A catalytic cysteine, set at the start of a helix just after a proline and a glycine, marks the site studied here. The target is a thioredoxin-dependent peroxiredoxin from unclassified Candidatus Gracilibacteria, possibly one domain of the full protein, and the binder is a 66-residue minibinder. All structures and binding effects are computed, not measured.

Target sequence: MINLEKKYEILISGEIYEKSLKDILSGSEKTLIYFYPKDNTPGCTLENKDFSCLRKEFLEKGIQLIGVSKDSIESHKKFVEKQAIENSLISDPELILHKEFGAFGEKNNYGKIIQGVIRSTFLLDSNGNILKEYKNVKATGHAERILKEM

Starting binder: SMSEAEQIREIERIAALKYRVWRESNGRKATREEIEPIVLEAYDEVLGGLKNDEARERIIRRLLRL

In the starting model, the binder's first helix lies against target P42, G43, T45, L46, K82, Q83 and T140. Its second helix reaches target P42, Y110, K138 and T140. Each trial makes one substitution in the template, the best design so far.

## Trial 1: E45D

With E45D in place, the target is predicted to be engaged far worse than by the template. Binder E45, in helix 2, packs against target K138 and hydrogen-bonds to K138 and T140. Aspartate keeps the charge but is one carbon shorter. The variant yields no reliable bound structure, so lost reach is only a possible explanation. E45 stays.

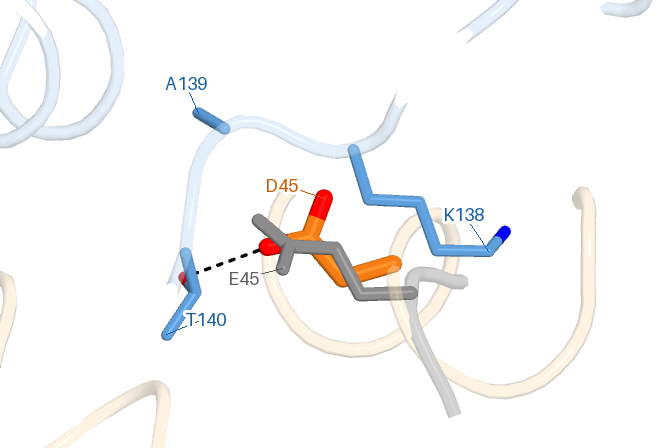
E45D near target K138, A139 and T140, with the old side chain gray, the new one orange and target residues blue. Dashes in these pictures mark polar contacts in a single prediction; a bond that most other predictions lack is treated as absent in the text.

## Trial 2: K18F

The K18F variant has a much higher predicted affinity than the template. In helix 1, binder K18 touches only target G43, whereas F18 packs against P42, G43 and T140. A flat, uncharged ring probably suits the proline and exposed glycine backbone better than a flexible cation does. Binder I14 loses contact with T140, but N26 gains a hydrogen bond to target K82, and binder E41 now bonds to target T41 and rests on P42. This variant becomes the template.

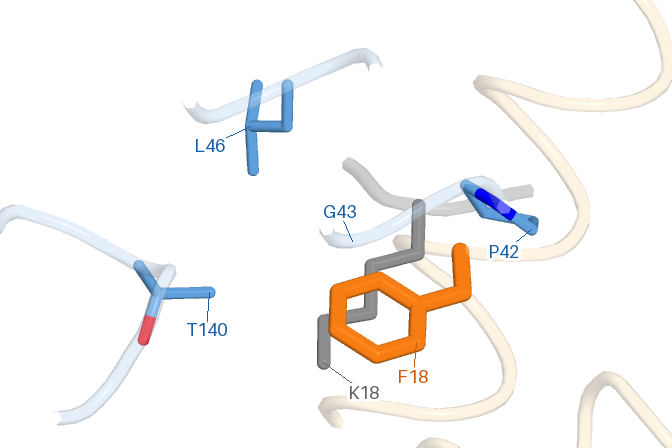
K18F with target P42, G43, L46 and T140.

## Trial 3: E45D

Introduced into the new template, E45D preserves predicted binding. Binder D45 keeps the glutamate's packing on target K138 and A139 and its hydrogen bond to the A139 backbone. It loses the bonds to K138 and T140, while binder I14 returns to T140. The contrast with trial 1 suggests that F18 anchors the complex well enough to tolerate a shorter acid. E45 is retained.

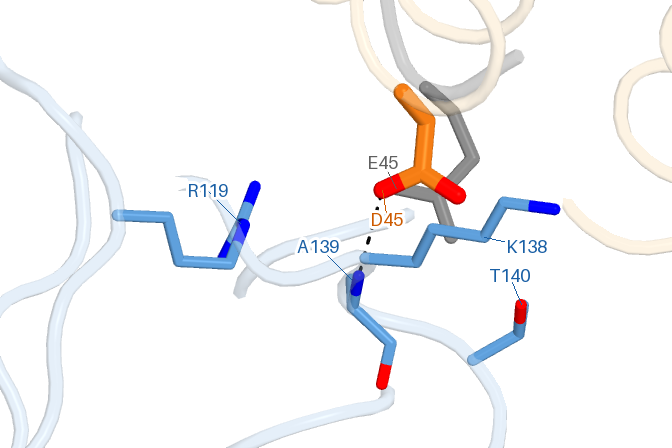
E45D with target R119, K138, A139 and T140.

## Trial 4: L40V

The L40V binder is expected to hold the target about as tightly as the template does. Binder L40, in helix 2, touches target Y110 in the starting model but has no persistent contact in this template. The smaller valine has none either, so little appears to be at stake. L40 stays.

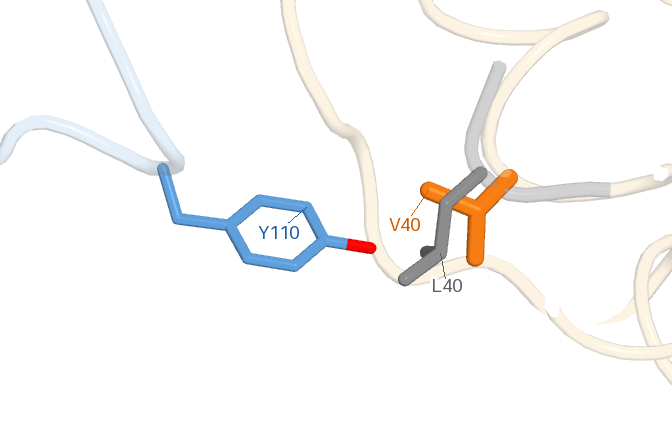
L40V with target Y110.

## Trial 5: N52D

After N52D, the modelled complex is about as stable as before. Binder N52 lies in the loop following helix 2 and makes no lasting target contact. The similarly sized, negatively charged aspartate packs against target Y110, but the added contact brings no evident benefit and the substitution is not kept.

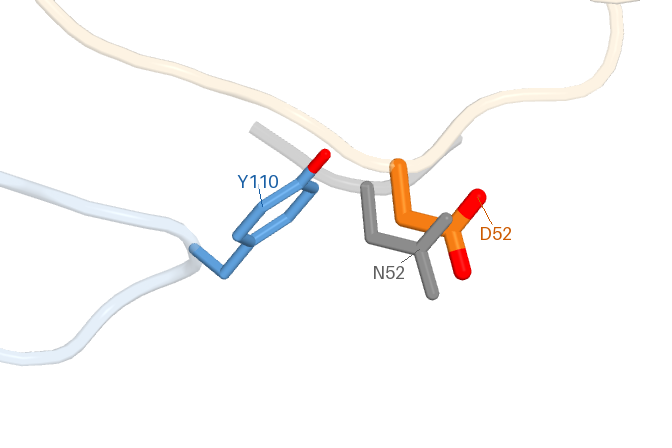
N52D with target Y110.

## Trial 6: E45R

Predicted binding strength for the E45R variant is far below that of the template. Binder R45 packs against target G43, R119 and A139 but makes none of the glutamate's hydrogen bonds to K138, A139 and T140. Its positive charge also sits close to R119, so repulsion probably compounds the loss. Elsewhere, binder I14 gains contact with A139 and N26 loses its bond to target K82. The template is unchanged.

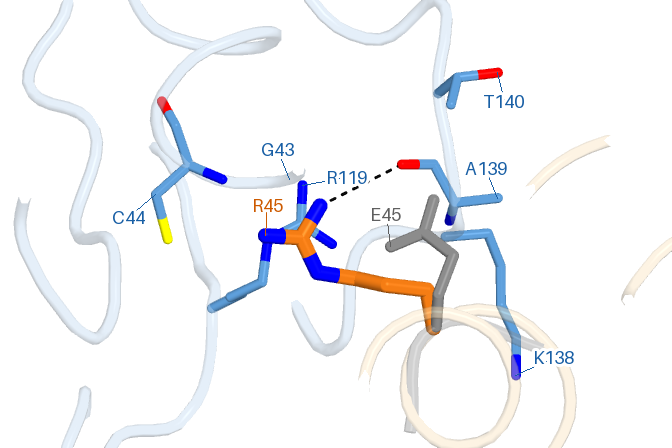
E45R with target G43, C44, R119, K138, A139 and T140.

## Trial 7: F18W

With F18W in place, predicted engagement of the target is much poorer. Binder W18 still covers target P42 and G43, and it exchanges packing on T140 for a hydrogen bond. Binder L40 gains contact with target Y110, but binder E41 loses its packing on P42 and its bonds to T41 and the G43 backbone. The larger ring may displace helix 2 from this loop. F18 stays.

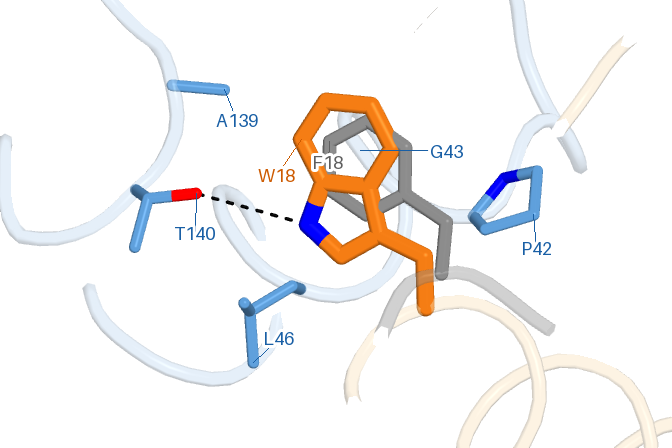
F18W with target P42, G43, L46, A139 and T140.

## Trial 8: L50S

The L50S variant has a computed affinity similar to the template's. Binder L50, in the loop, packs against target N109 and Y110, while the small, polar serine reaches only Y110. Binder E41 also loses its packing on target P42. A large hydrophobic side chain seems unnecessary at position 50, but serine offers no gain and is not adopted.

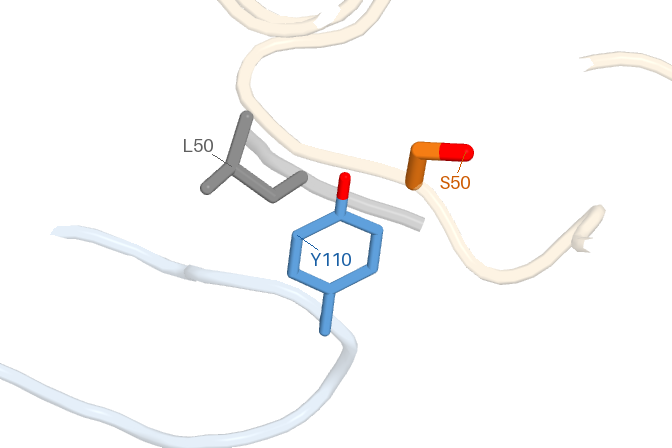
L50S with target Y110, the old binder superimposed on the new pose.

## Trial 9: K51R

The K51R substitution leaves predicted binding essentially unchanged. Both residues are long and positively charged, and from this binder loop position each only grazes target Y110. K51 is retained.

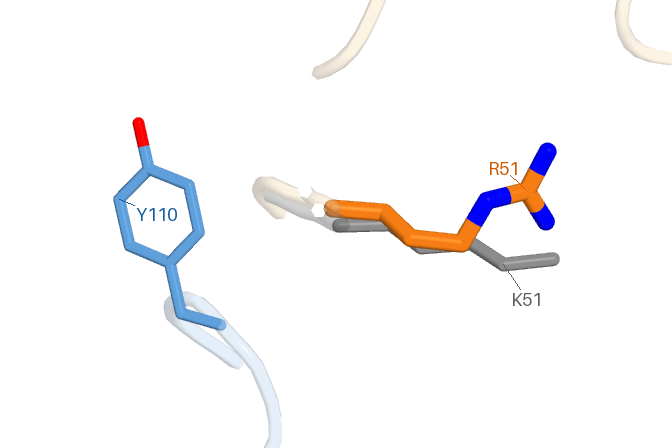
K51R with target Y110.

## Trial 10: I38V

The I38V binder is predicted to match the template. Binder I38, in helix 2, makes only marginal contact with target P42, as does valine. The deleted carbon apparently contributes little, and I38 stays.

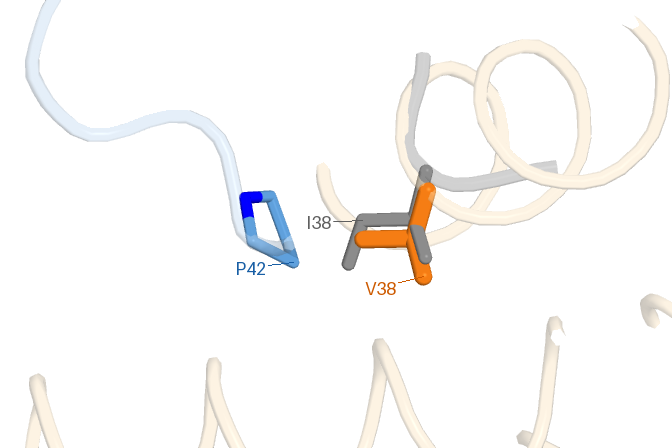
I38V with target P42.

## Trial 11: G48S

With G48S, the modelled complex strengthens. Binder G48, in the loop, has no consistent target contact, and serine merely brushes target N108. The larger changes lie nearby: binder L40 and Y43 now pack against target Y110, and binder L47 against target N136. Serine restricts the backbone more than glycine does and may settle the loop in a shape that favors these contacts. The variant becomes the template.

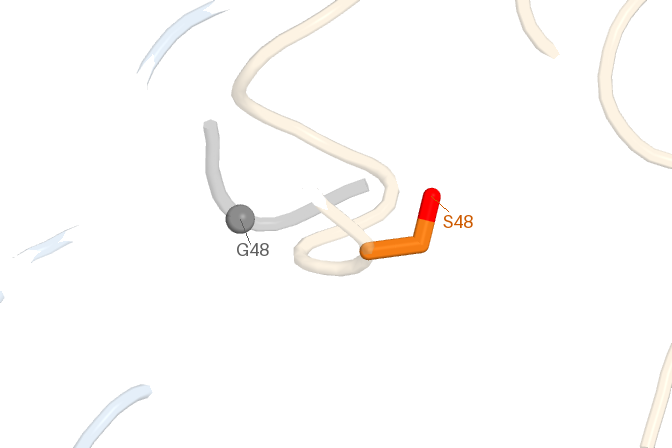
G48S, with the old binder superimposed on the new pose and no target residue near enough to draw.

## Trial 12: E45D

Predicted binding strength for E45D is level with that of the current template. Binder D45 reproduces the glutamate's packing on target K138 and A139, along with its hydrogen bonds to the A139 and T140 backbone and the T140 side chain. Either acid appears to fit in this setting, and E45 is retained.

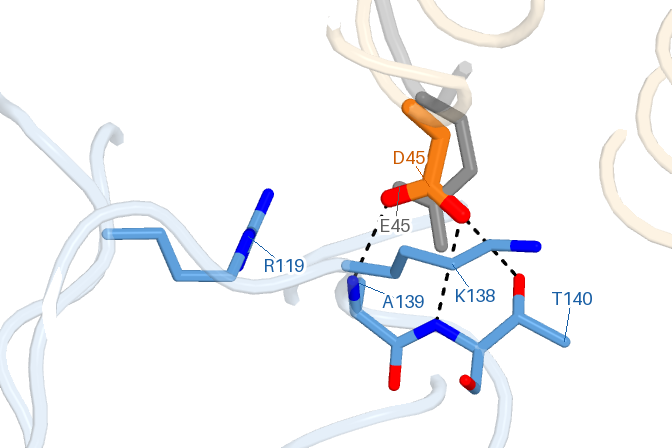
E45D with target R119, K138, A139 and T140.

## Trial 13: N26Q

With N26Q in place, the target is predicted to be engaged about as well as by the template. Binder N26, at the end of helix 1, hydrogen-bonds to target K82, whereas the longer glutamine makes only glancing contact. This peripheral bond seems to be worth little. N26 stays.

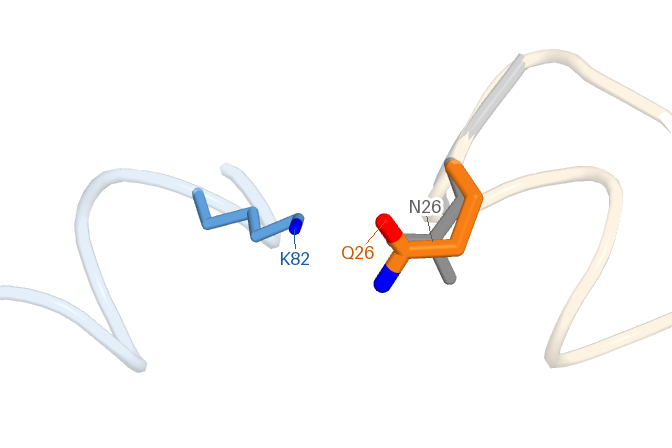
N26Q with target K82.

## Trial 14: F18K

The F18K variant has a far lower predicted affinity than the template. Restoring lysine removes the binder ring that packs against target P42, G43 and T140, and no dependable bound structure emerges. S48 evidently cannot compensate, and F18 is retained.

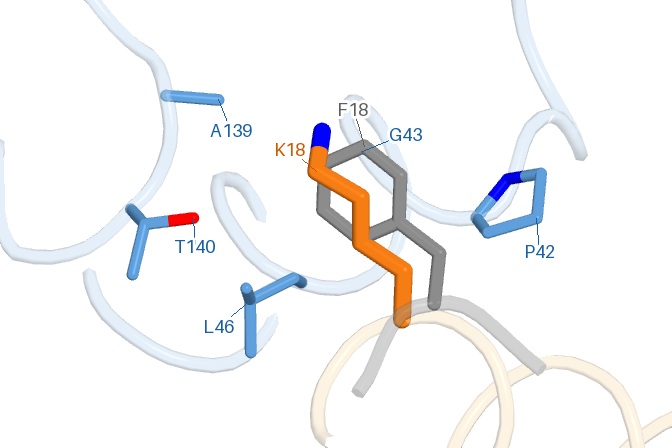
F18K with target P42, G43, L46, A139 and T140.

## Trial 15: E45S

The E45S substitution loosens predicted binding. Binder S45 only skims target K138, A139 and T140, making none of the glutamate's hydrogen bonds, and binder V21 loses contact with target L46. Serine probably lacks both the reach and the negative charge that suit these backbone amides and the nearby target R119. E45 stays.

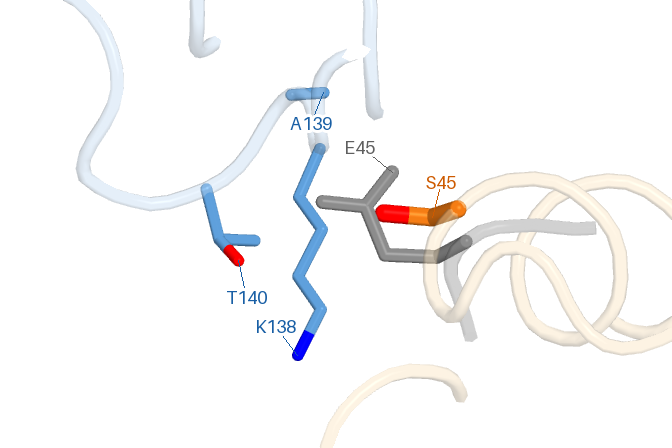
E45S with target K138, A139 and T140.

## Trial 16: L47G

The L47G binder is expected to bind much like the template. Binder L47, in the loop, packs against target N136, V137 and K138. Glycine gives up all of this, and binder V21 again loses target L46. The contacts do not explain why the cost is negligible. L47 is retained.

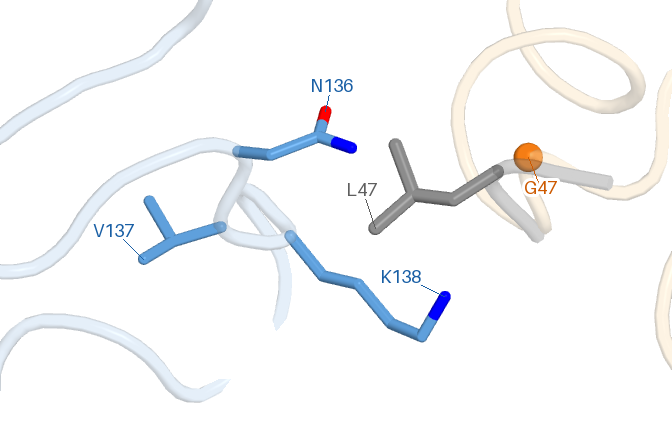
L47G with target N136, V137 and K138.

## Final design and target preferences

The best design carries K18F and G48S. It has a confidently modelled interface and is predicted to bind far better than the starting binder.

Final binder: SMSEAEQIREIERIAALFYRVWRESNGRKATREEIEPIVLEAYDEVLSGLKNDEARERIIRRLLRL

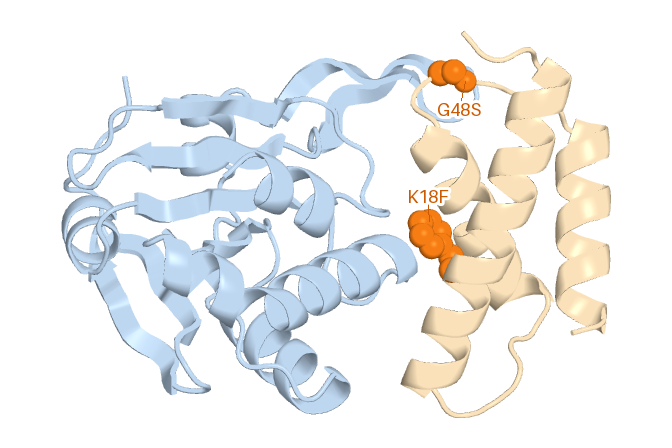
The final complex, with the target pale blue, the binder pale orange and side chains that differ from the start as orange spheres.

The predictions favor phenylalanine at binder position 18, covering target P42, G43 and T140, and an acid at position 45, accepting hydrogen bonds from target A139 and T140. Glutamate is the safer acid, since aspartate matches it only in templates containing F18. Serine is favored over glycine at binder position 48, probably because it helps neighboring residues meet target Y110 and N136.

In the final model, binder L17, V21 and W22 add hydrophobic packing across target P42, T45 and L46, and binder E41 bonds to target T41 and G43, although none of these is tested by substitution. Binder positions 26, 38, 40, 47, 50, 51 and 52 tolerate the substitutions tried. The predictions argue against lysine or the bulkier tryptophan at position 18, and against a short neutral serine or, above all, a positively charged arginine at position 45.